Mutations in an antibody Fv against a bacterial 4Fe-4S ferredoxin-type domain-containing protein

Target sequence: MTDQNPKPDVSEEKPEKAEVKNEPKAKYQYDGKTPPLNIFLHWCKACNICIAFCPHKVLEPDRDGKPILVHPEKCTQCAMCWLHCPDFAITSNYK

Starting Fv, numbered sequentially along each chain: VH: EVQLVQSGAEVKKPGASVKVSCKASGYTFTDFLIHWVRQAPGQGLEWIGYIFPAFGTTTYARKFQGRVTMTADTSTSTVYMELSSLRSEDTAVYYCARGAYYYPYLLYYWGQGTLVTVSS VL: DVQVTQSPSSLSASVGDRVTITCRSSQSVPSIGGDYLLSWYLHKPGKAPQLLIYEASTRLSGVPDRFSGSGSGTDFTLTISSLQPEDFATYYCQQPQPRTYTFGQGTKVEIK

The two are predicted to dock like this:
């Protein structure tokens, strides 16, 4: 039997942890192509709220403090970032 | 197994403050939101706010803004909710609840509740 | 502010009855991928609340199929197709707009 150590790829979420067994499961999977979020930088006021509420650390600030999708493969479409954005600068690409 | 264990019942006078603790175990404390919800006698559930322990980030319901403070101690895996300027209307059972991993807004695991009685 | 109103506030029913509870939000409930973020909870005295249904119609694993949810936008319904003795409880709908995370006022289902 070959050793099957699957590697994460851009199309998969992180492996399920025992601590989330029996919880509602992810329905969104990043396809490696379409960014999970649209960020309208012209509307963004660099308040850091979306970065500070992302439980999966998908976003980091650029030089101006505006969010960058540094880990799009970690996005679960949990809505925390766009629901909290006071400038409505973030929308989901999950249809 | 995921557990949220809350501090014991409190009796307070109007104008005082109360600080309820919620000790988490069985999961990675910093990966999940902790919500607080209360239920006054004969009333429905009322959401107070939540904290994300990884960053100490909080959001409070508008009704409680200015009177509630939530903090997290990652060294003890414990969240605290402090409510100040107590009134008799604040008499309630206070619950902490952990959000689900993929659905942080769902209140999936709940503490046993803490009765806070405010009597003049 | 978002207001969430349940109907009825209480009802009396017998084991085996079909029960329907309505939840109405003053503003459209947020959605992800077409799924509205409306949840239903069950609460019995002396116990913590329990999640039953999320995204308007998805049953949590282990929730019996007699529980069903439906609706969109501002109007949502929880249906119990054949009430069982363990179903006598108070039911709450909830929507997750930040700073409001509004529960409905609850619907108490009592034995007739």
């Amino acid at each position: 039997m070959t050793d099957q150590n699957p590697k994460p790829d851009v199309s998969e979420e992180k492996p399920e942890k025992a601590e989330v067994k029996n919880e509602p499961k992810a329905k969104y999977q990043y396809d490696g192509k379409t960014p999970p979020l649209n960020i309208f930088l012209h509307w963004c006021k660099a308040c850091n709220i979306c970065i500070a509420f992302c439980p999966h650390k998908v976003l980091e600030p650029d030089r101006d403090g505006k969010p960058i999708l540094v880990h799009p493969e970690k996005c679960t479409q949990c809505a925390m970032c766009w629901l909290h954005c006071p400038d409505f600068a973030i929308t989901s690409n999950y249809k | 197994e995921v557990q949220l264990v809350q501090s014991g019942a409190e009796v307070k006078k109007p104008g005082a403050s109360v600080k309820v603790s919620c000790k988490a175990s069985g999961y990675t404390f910093t990966d999940f939101l902790i919500h607080w919800v209360r239920q006054a006698p004969g009333q429905g559930l009322e959401w107070i706010g939540y904290i994300f322990p990884a960053f100490g980030t909080t959001t409070y319901a508008r009704k409680f803004q200015g009177r509630v403070t939530m903090t997290a101690d990652t060294s003890t895996s414990t969240v605290y909710m402090e409510l100040s300027s107590l009134r008799s209307e604040d008499t309630a059972v206070y619950y902490c609840a952990r959000g689900a991993y993929y659905y942080p807004y769902l209140l999936y695991y709940w503490g046993q509740g803490t009765l806070v009685t405010v009597s003049s | 502010d978002v207001q969430v109103t349940q109907s009825p506030s209480s009802l009396s029913a017998s084991v085996g009855d079909r029960v329907t509870i309505t939840c109405r939000s003053s503003q459209s409930v947020p959605s992800i991928g077409g799924d509205y973020l409306l949840s239903w909870y069950l609460h019995k005295p002396g116990k913590a609340p329990q999640l039953l249904i999320y995204e308007a119609s998805t049953r949590l694993s282990g929730v019996p199929d007699r529980f069903s949810g439906s609706g969109s936008g501002t109007d949502f319904t929880l249906t119990i197709s054949s009430l069982q003795p363990e179903d006598f409880a108070t039911y709450y709908c909830q929507q997750p707009q930040p700073r409001t995370y509004t529960f409905g006022q609850g619907t108490k289902v009592e034995i007739k």

All structures and binding effects described here were predicted computationally, and none was measured.

Candidate 1. Predicted affinity after heavy-chain T57Y/Y105E and light-chain G33N was reduced relative to the starting Fv, which remained the working design. In CDR-H2, Tyr57 still lay against target Ala52 and Phe53 but lacked threonine's hydrogen bond to the Ala52 backbone. Heavy-chain Glu105 only grazed target Cys78. Closer packing of light-chain Asn33 on target Tyr94 and Lys95 apparently did not compensate.

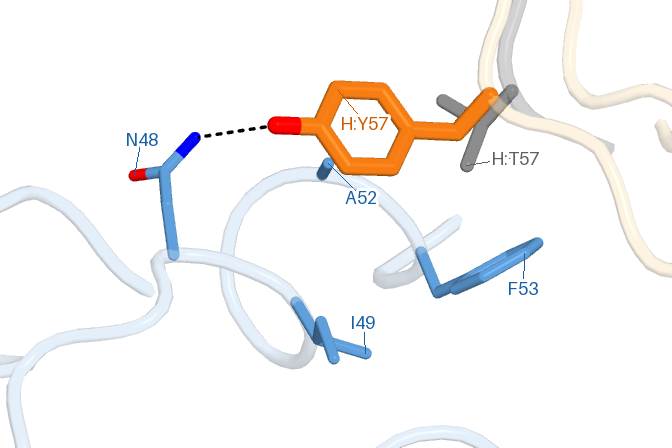
Heavy-chain T57Y near target Ala52 and Phe53, with the old side chain gray, the new one orange and target residues blue. Only one of the repeated predictions is pictured each time, with dashes for its possible hydrogen bonds; the discussion ignores those that don't recur across predictions.

Candidate 2. Heavy-chain D31G/Y102V with light-chain L60V was predicted to leave the binder about as potent as the working design, and was not retained. In CDR-H3, Val102 exchanged tyrosine's hydrogen bond to target Glu16 for a backbone bond to Thr76, suggesting that the ring was dispensable. Heavy-chain Gly31 lost a salt bridge to target Lys17, and light-chain Val60 no longer reached target Pro24.

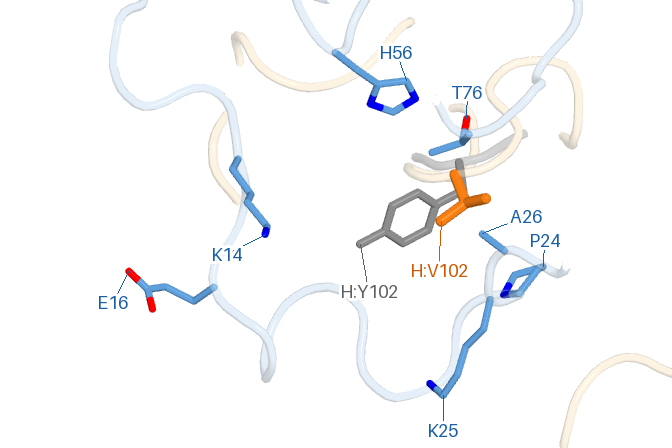
Heavy-chain Y102V near target Glu16, Ala26 and Thr76.

Candidate 3. With heavy-chain T28D/R98A and light-chain P96S on the binder, modelled affinity decreased, and the working design stood. Heavy-chain Asp28 lost threonine's hydrogen bonding to target Glu19, plausibly through charge repulsion, while heavy-chain Ala98 could not keep the salt bridge to target Glu23. Light-chain Ser96 gave up only a marginal contact with target Leu83.

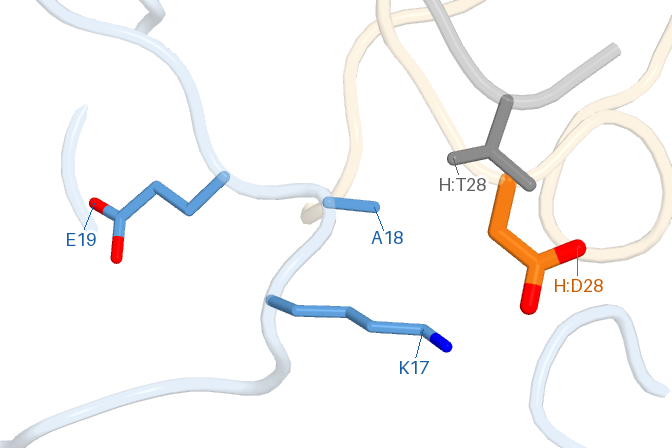
Heavy-chain T28D near target Lys17 and Glu19.

Candidate 4. The heavy-chain Y27H/R98N, light-chain G33V variant was predicted to bind less strongly and was dropped. Heavy-chain Asn98 also lacked the salt bridge to target Glu23, and heavy-chain His27 lost the packing against target Glu19. Light-chain Val33 met target Tyr94 and Lys95, but the pose shifted, obscuring individual contributions.

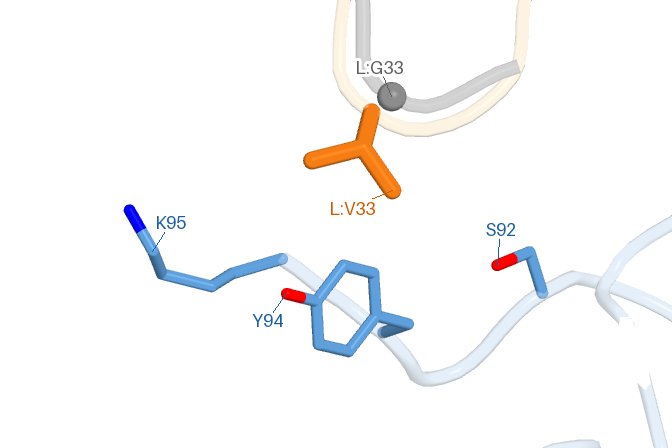
Light-chain G33V near target Tyr94 and Lys95.

Candidate 5. For predicted binding, heavy-chain G26I/F52V/Y102I was beneficial, and this became the working design. In CDR-H1, Ile26 packed against target Glu19, which glycine had scarcely reached. Heavy-chain Ile102 kept contact with target Ala26 and Thr76 and gained a backbone hydrogen bond to the latter, whereas heavy-chain Val52 lost the ring's packing on target Pro55. Valine had made the same Thr76 bond in candidate 2 without a net gain, and no single mutation could be credited.

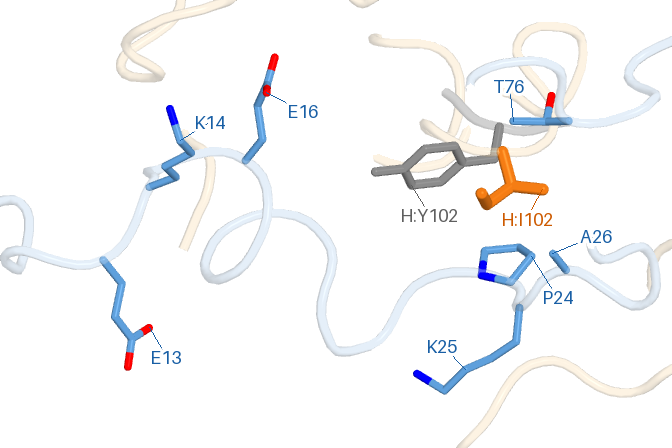
Heavy-chain Y102I near target Ala26 and Thr76.

Candidate 6. Predicted affinity after heavy-chain Y101Q and light-chain D35N/L37F was greatly reduced, and the candidate was discarded. Heavy-chain Tyr101 had rested on target Val20 and His56, light-chain Asp35 had paired with target Lys27, and light-chain Leu37 had grazed target Ala79. Losing the ring or the charge may have mattered, but no reliable pose emerged to show this.

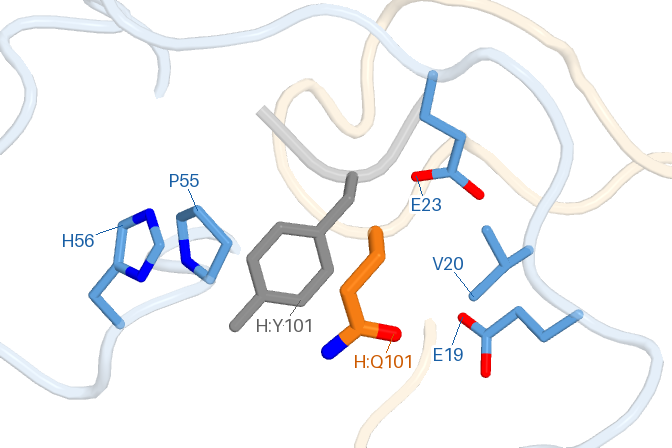
Heavy-chain Y101Q near target Val20, Glu23 and His56.

Candidate 7. Heavy-chain T57Y/Y103E with light-chain P30W was predicted to render the binder less potent, and was not kept. Heavy-chain Tyr57 again forfeited the hydrogen bond to target Ala52. In CDR-H3, Glu103 lost tyrosine's packing on target Pro24 and Cys78, a largely nonpolar surface probably unsuited to a carboxylate. Light-chain Trp30 simply preserved contact with target Leu83.

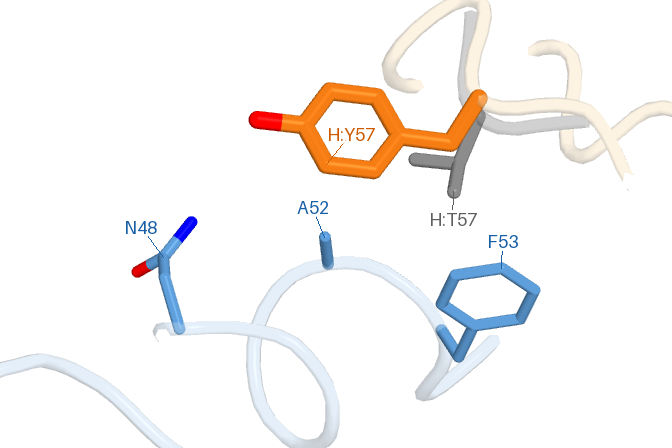
Heavy-chain T57Y near target Asn48, Ala52 and Phe53.

Candidate 8. With heavy-chain V52L/Y108R and light-chain Y101V, computed affinity decreased sharply, leaving the working design in place. Heavy-chain Tyr108 had covered target Glu23 and Pro24 and hydrogen-bonded to the Asn22 backbone, while the other replaced residues had made only marginal contacts. Its loss was therefore a plausible cause, although the variant could not be placed with confidence.

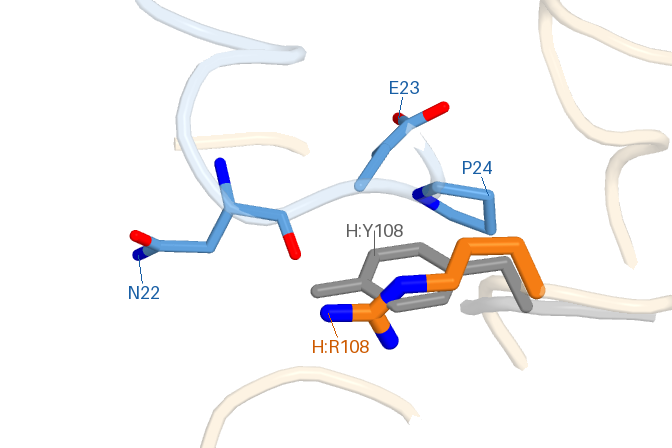
Heavy-chain Y108R, laid onto the earlier design's pose, near target Asn22, Glu23 and Pro24.

Candidate 9. The heavy-chain T28R/Y50D, light-chain P98R variant was predicted to bind more strongly and became the working design. In CDR-L3, Pro98 had lain against target Leu83 and His84; Arg98 instead hydrogen-bonded to the backbone of target Trp82 and Cys85 and packed against Phe88. Arginine's long side chain suits exposed carbonyls, which may explain the gain. Heavy-chain Arg28 lost contact with target Glu16, and heavy-chain Asp50 lost tyrosine's packing on target Phe53 and Met80 and its hydrogen bond to His84.

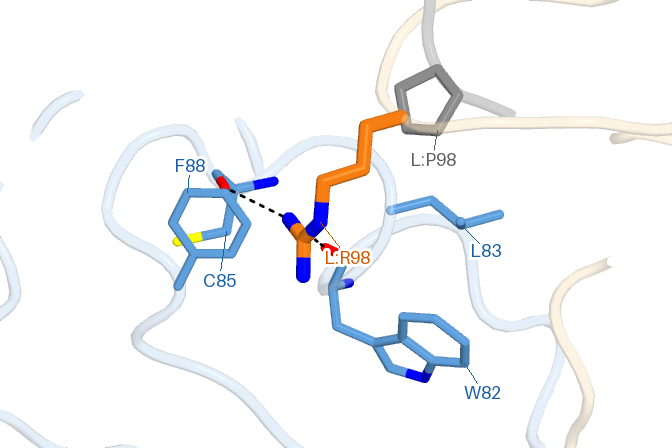
Light-chain P98R, with the old binder laid onto the new pose, near target Trp82, Cys85 and Phe88.

Candidate 10. For predicted binding, heavy-chain Y101N with light-chain E55Y/S61T was essentially inconsequential, and it was not adopted. Heavy-chain Asn101 kept the backbone hydrogen bonds to target Glu23 and His56, suggesting that the main chain mattered more here than the ring. In CDR-L2, Tyr55 still touched target Lys27 without the salt bridge, and Thr61 loosened the contact with target Asn22.

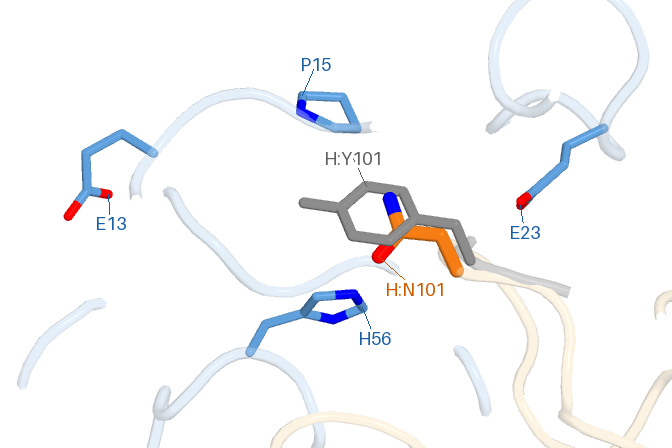
Heavy-chain Y101N near target Glu23 and His56.

Candidate 11. Expected affinity after heavy-chain I26H/Y108K and light-chain G33D was much reduced, and the working design was retained. No dependable pose was obtained. Heavy-chain Ile26 and light-chain Gly33 had made little or no contact by this stage, so the result again suggested that a flexible cation could not replace heavy-chain Tyr108 against target Asn22, Glu23 and Pro24.

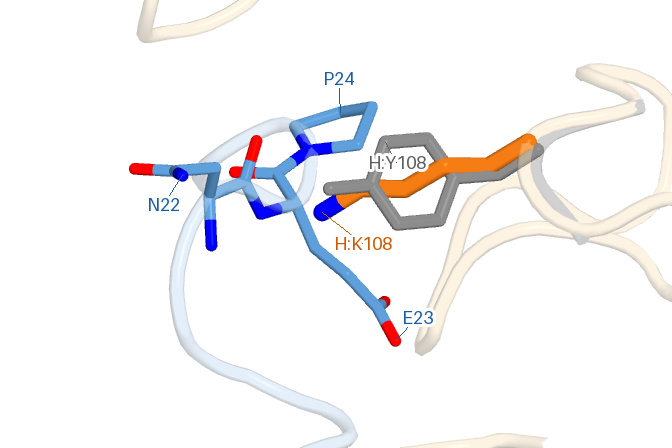
Heavy-chain Y108K, laid onto the earlier design's pose, near target Asn22, Glu23 and Pro24.

Candidate 12. Heavy-chain I26N with light-chain I32Q/R98V was predicted to make the binder less potent, and was set aside. Light-chain Val98 still touched target Phe88 but lost the hydrogen bonds to Trp82 and Cys85, consistent with a role for arginine's polar tip. Light-chain Gln32 gained hydrogen bonds to target Gln77 and Trp82 but lost contact with Ser92. Heavy-chain Asn26 merely brushed target Glu19.

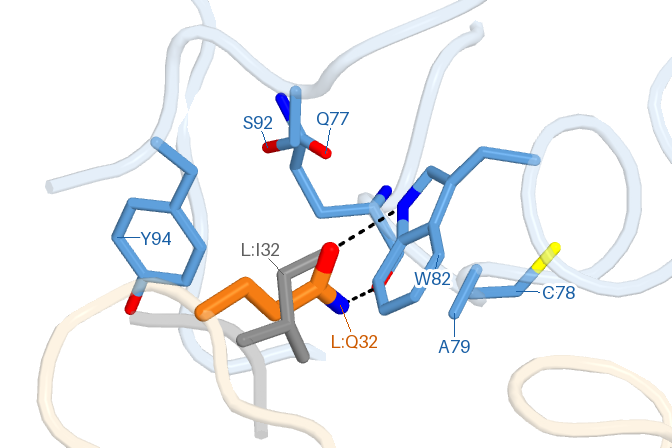
Light-chain I32Q near target Gln77, Trp82 and Tyr94.

Candidate 13. With heavy-chain V52K/L106D and light-chain Y54W, modelled affinity fell far below that of the working design, which was kept. Heavy-chain Lys52 left target Ala52 and Phe53 and hydrogen-bonded to Leu83 and His84 in a different pose. Heavy-chain Asp106 and light-chain framework Trp54 both lost contact with target Pro24. Placing charges at nonpolar contacts may have disfavored the earlier arrangement.

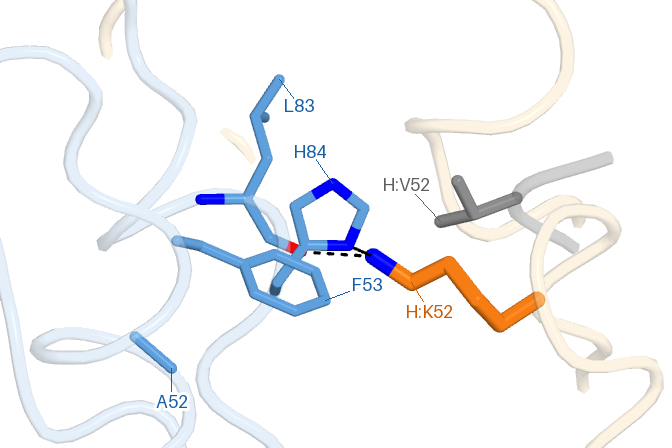
Heavy-chain V52K with target Ala52, Phe53, Leu83 and His84.

Candidate 14. The heavy-chain I26W/Y101P, light-chain S31E variant was expected to bind far less strongly and was rejected. Heavy-chain Pro101 kept the backbone hydrogen bond to target His56 but lost that to Glu23, probably because proline has no amide hydrogen. Heavy-chain Trp26 stayed clear of the target, and light-chain Glu31 only skimmed target Trp82, as serine had.

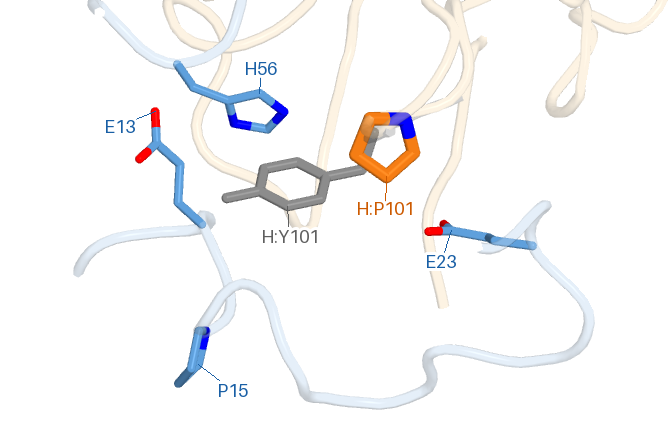
Heavy-chain Y101P near target Glu23 and His56.

Candidate 15. For predicted binding, heavy-chain Y103V with light-chain G33L/R99F was very harmful, and it was not carried forward. Heavy-chain Val103 retained target Pro24 but lost Cys78 and the hydrogen bond to the Lys27 backbone. Light-chain Leu33 gained packing on target Tyr28 and Tyr94, and light-chain Phe99 on target Cys85 and Pro86. Loss of the tyrosine may have contributed, but the contacts did not explain so large a decline.

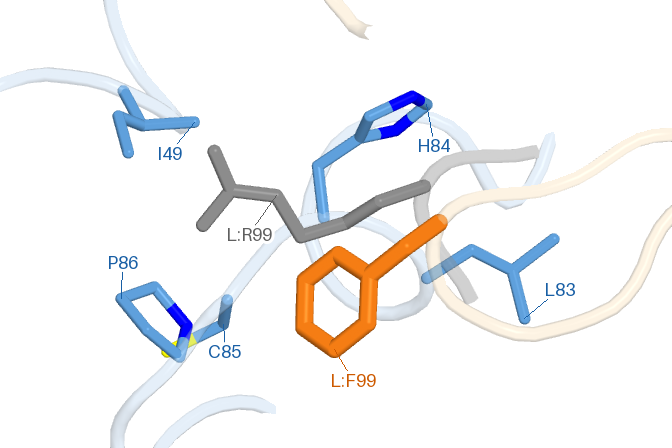
Light-chain R99F near target His84, Cys85 and Pro86.

Candidate 16. Predicted affinity after heavy-chain V52F/F55V/Y108F was about unchanged, and the working design stood. Heavy-chain Phe108 kept the packing on target Asn22, Glu23 and Pro24 without the hydrogen bond, suggesting that the ring mattered more than the hydroxyl. In CDR-H2, Phe52 regained target Pro55 and Val55 still reached target Ala52.

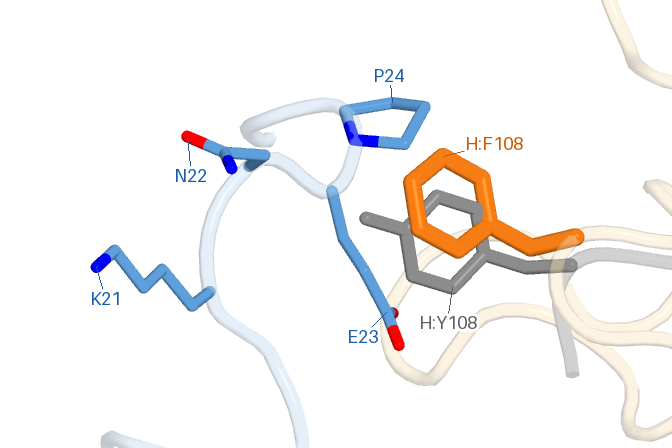
Heavy-chain Y108F near target Asn22, Glu23 and Pro24.

The best design overall was candidate 9, carrying heavy-chain G26I/T28R/Y50D/F52V/Y102I and light-chain P98R. It was predicted to bind better than the starting Fv, with moderate confidence in its interface.

Final sequence: VH: EVQLVQSGAEVKKPGASVKVSCKASIYRFTDFLIHWVRQAPGQGLEWIGDIVPAFGTTTYARKFQGRVTMTADTSTSTVYMELSSLRSEDTAVYYCARGAYIYPYLLYYWGQGTLVTVSS VL: DVQVTQSPSSLSASVGDRVTITCRSSQSVPSIGGDYLLSWYLHKPGKAPQLLIYEASTRLSGVPDRFSGSGSGTDFTLTISSLQPEDFATYYCQQPQRRTYTFGQGTKVEIK

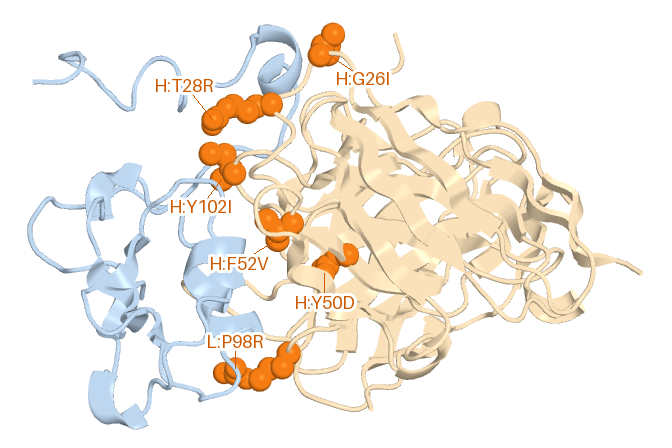
The final complex, with the target pale blue, the binder pale orange and side chains that differ from the start as orange spheres.

Because mutations were always tested in groups, preferences at single positions remain inferences. The predictions favored a CDR-H3 with aromatic residues at 103 and 108 and nonpolar Leu106, gathered with light-chain Tyr54 around target Pro24. Heavy-chain 102 accepted a branched aliphatic residue beside target Thr76. Heavy-chain 101 appeared to need backbone hydrogen bonds to target Glu23 and His56, which tyrosine and asparagine both provided. Elsewhere, the predictions favored light-chain Arg98 against the backbone of target Trp82 and Cys85, and heavy-chain Thr57 with valine or phenylalanine at 52 against target Ala52 and Phe53.

Candidates with charges at heavy-chain 52, 103, 106 or 108, proline or glutamine at heavy-chain 101, or replacements of heavy-chain Arg98 or light-chain Gly33 were all predicted to bind less well. Extra packing near target Tyr94 never made up for the changes that accompanied it.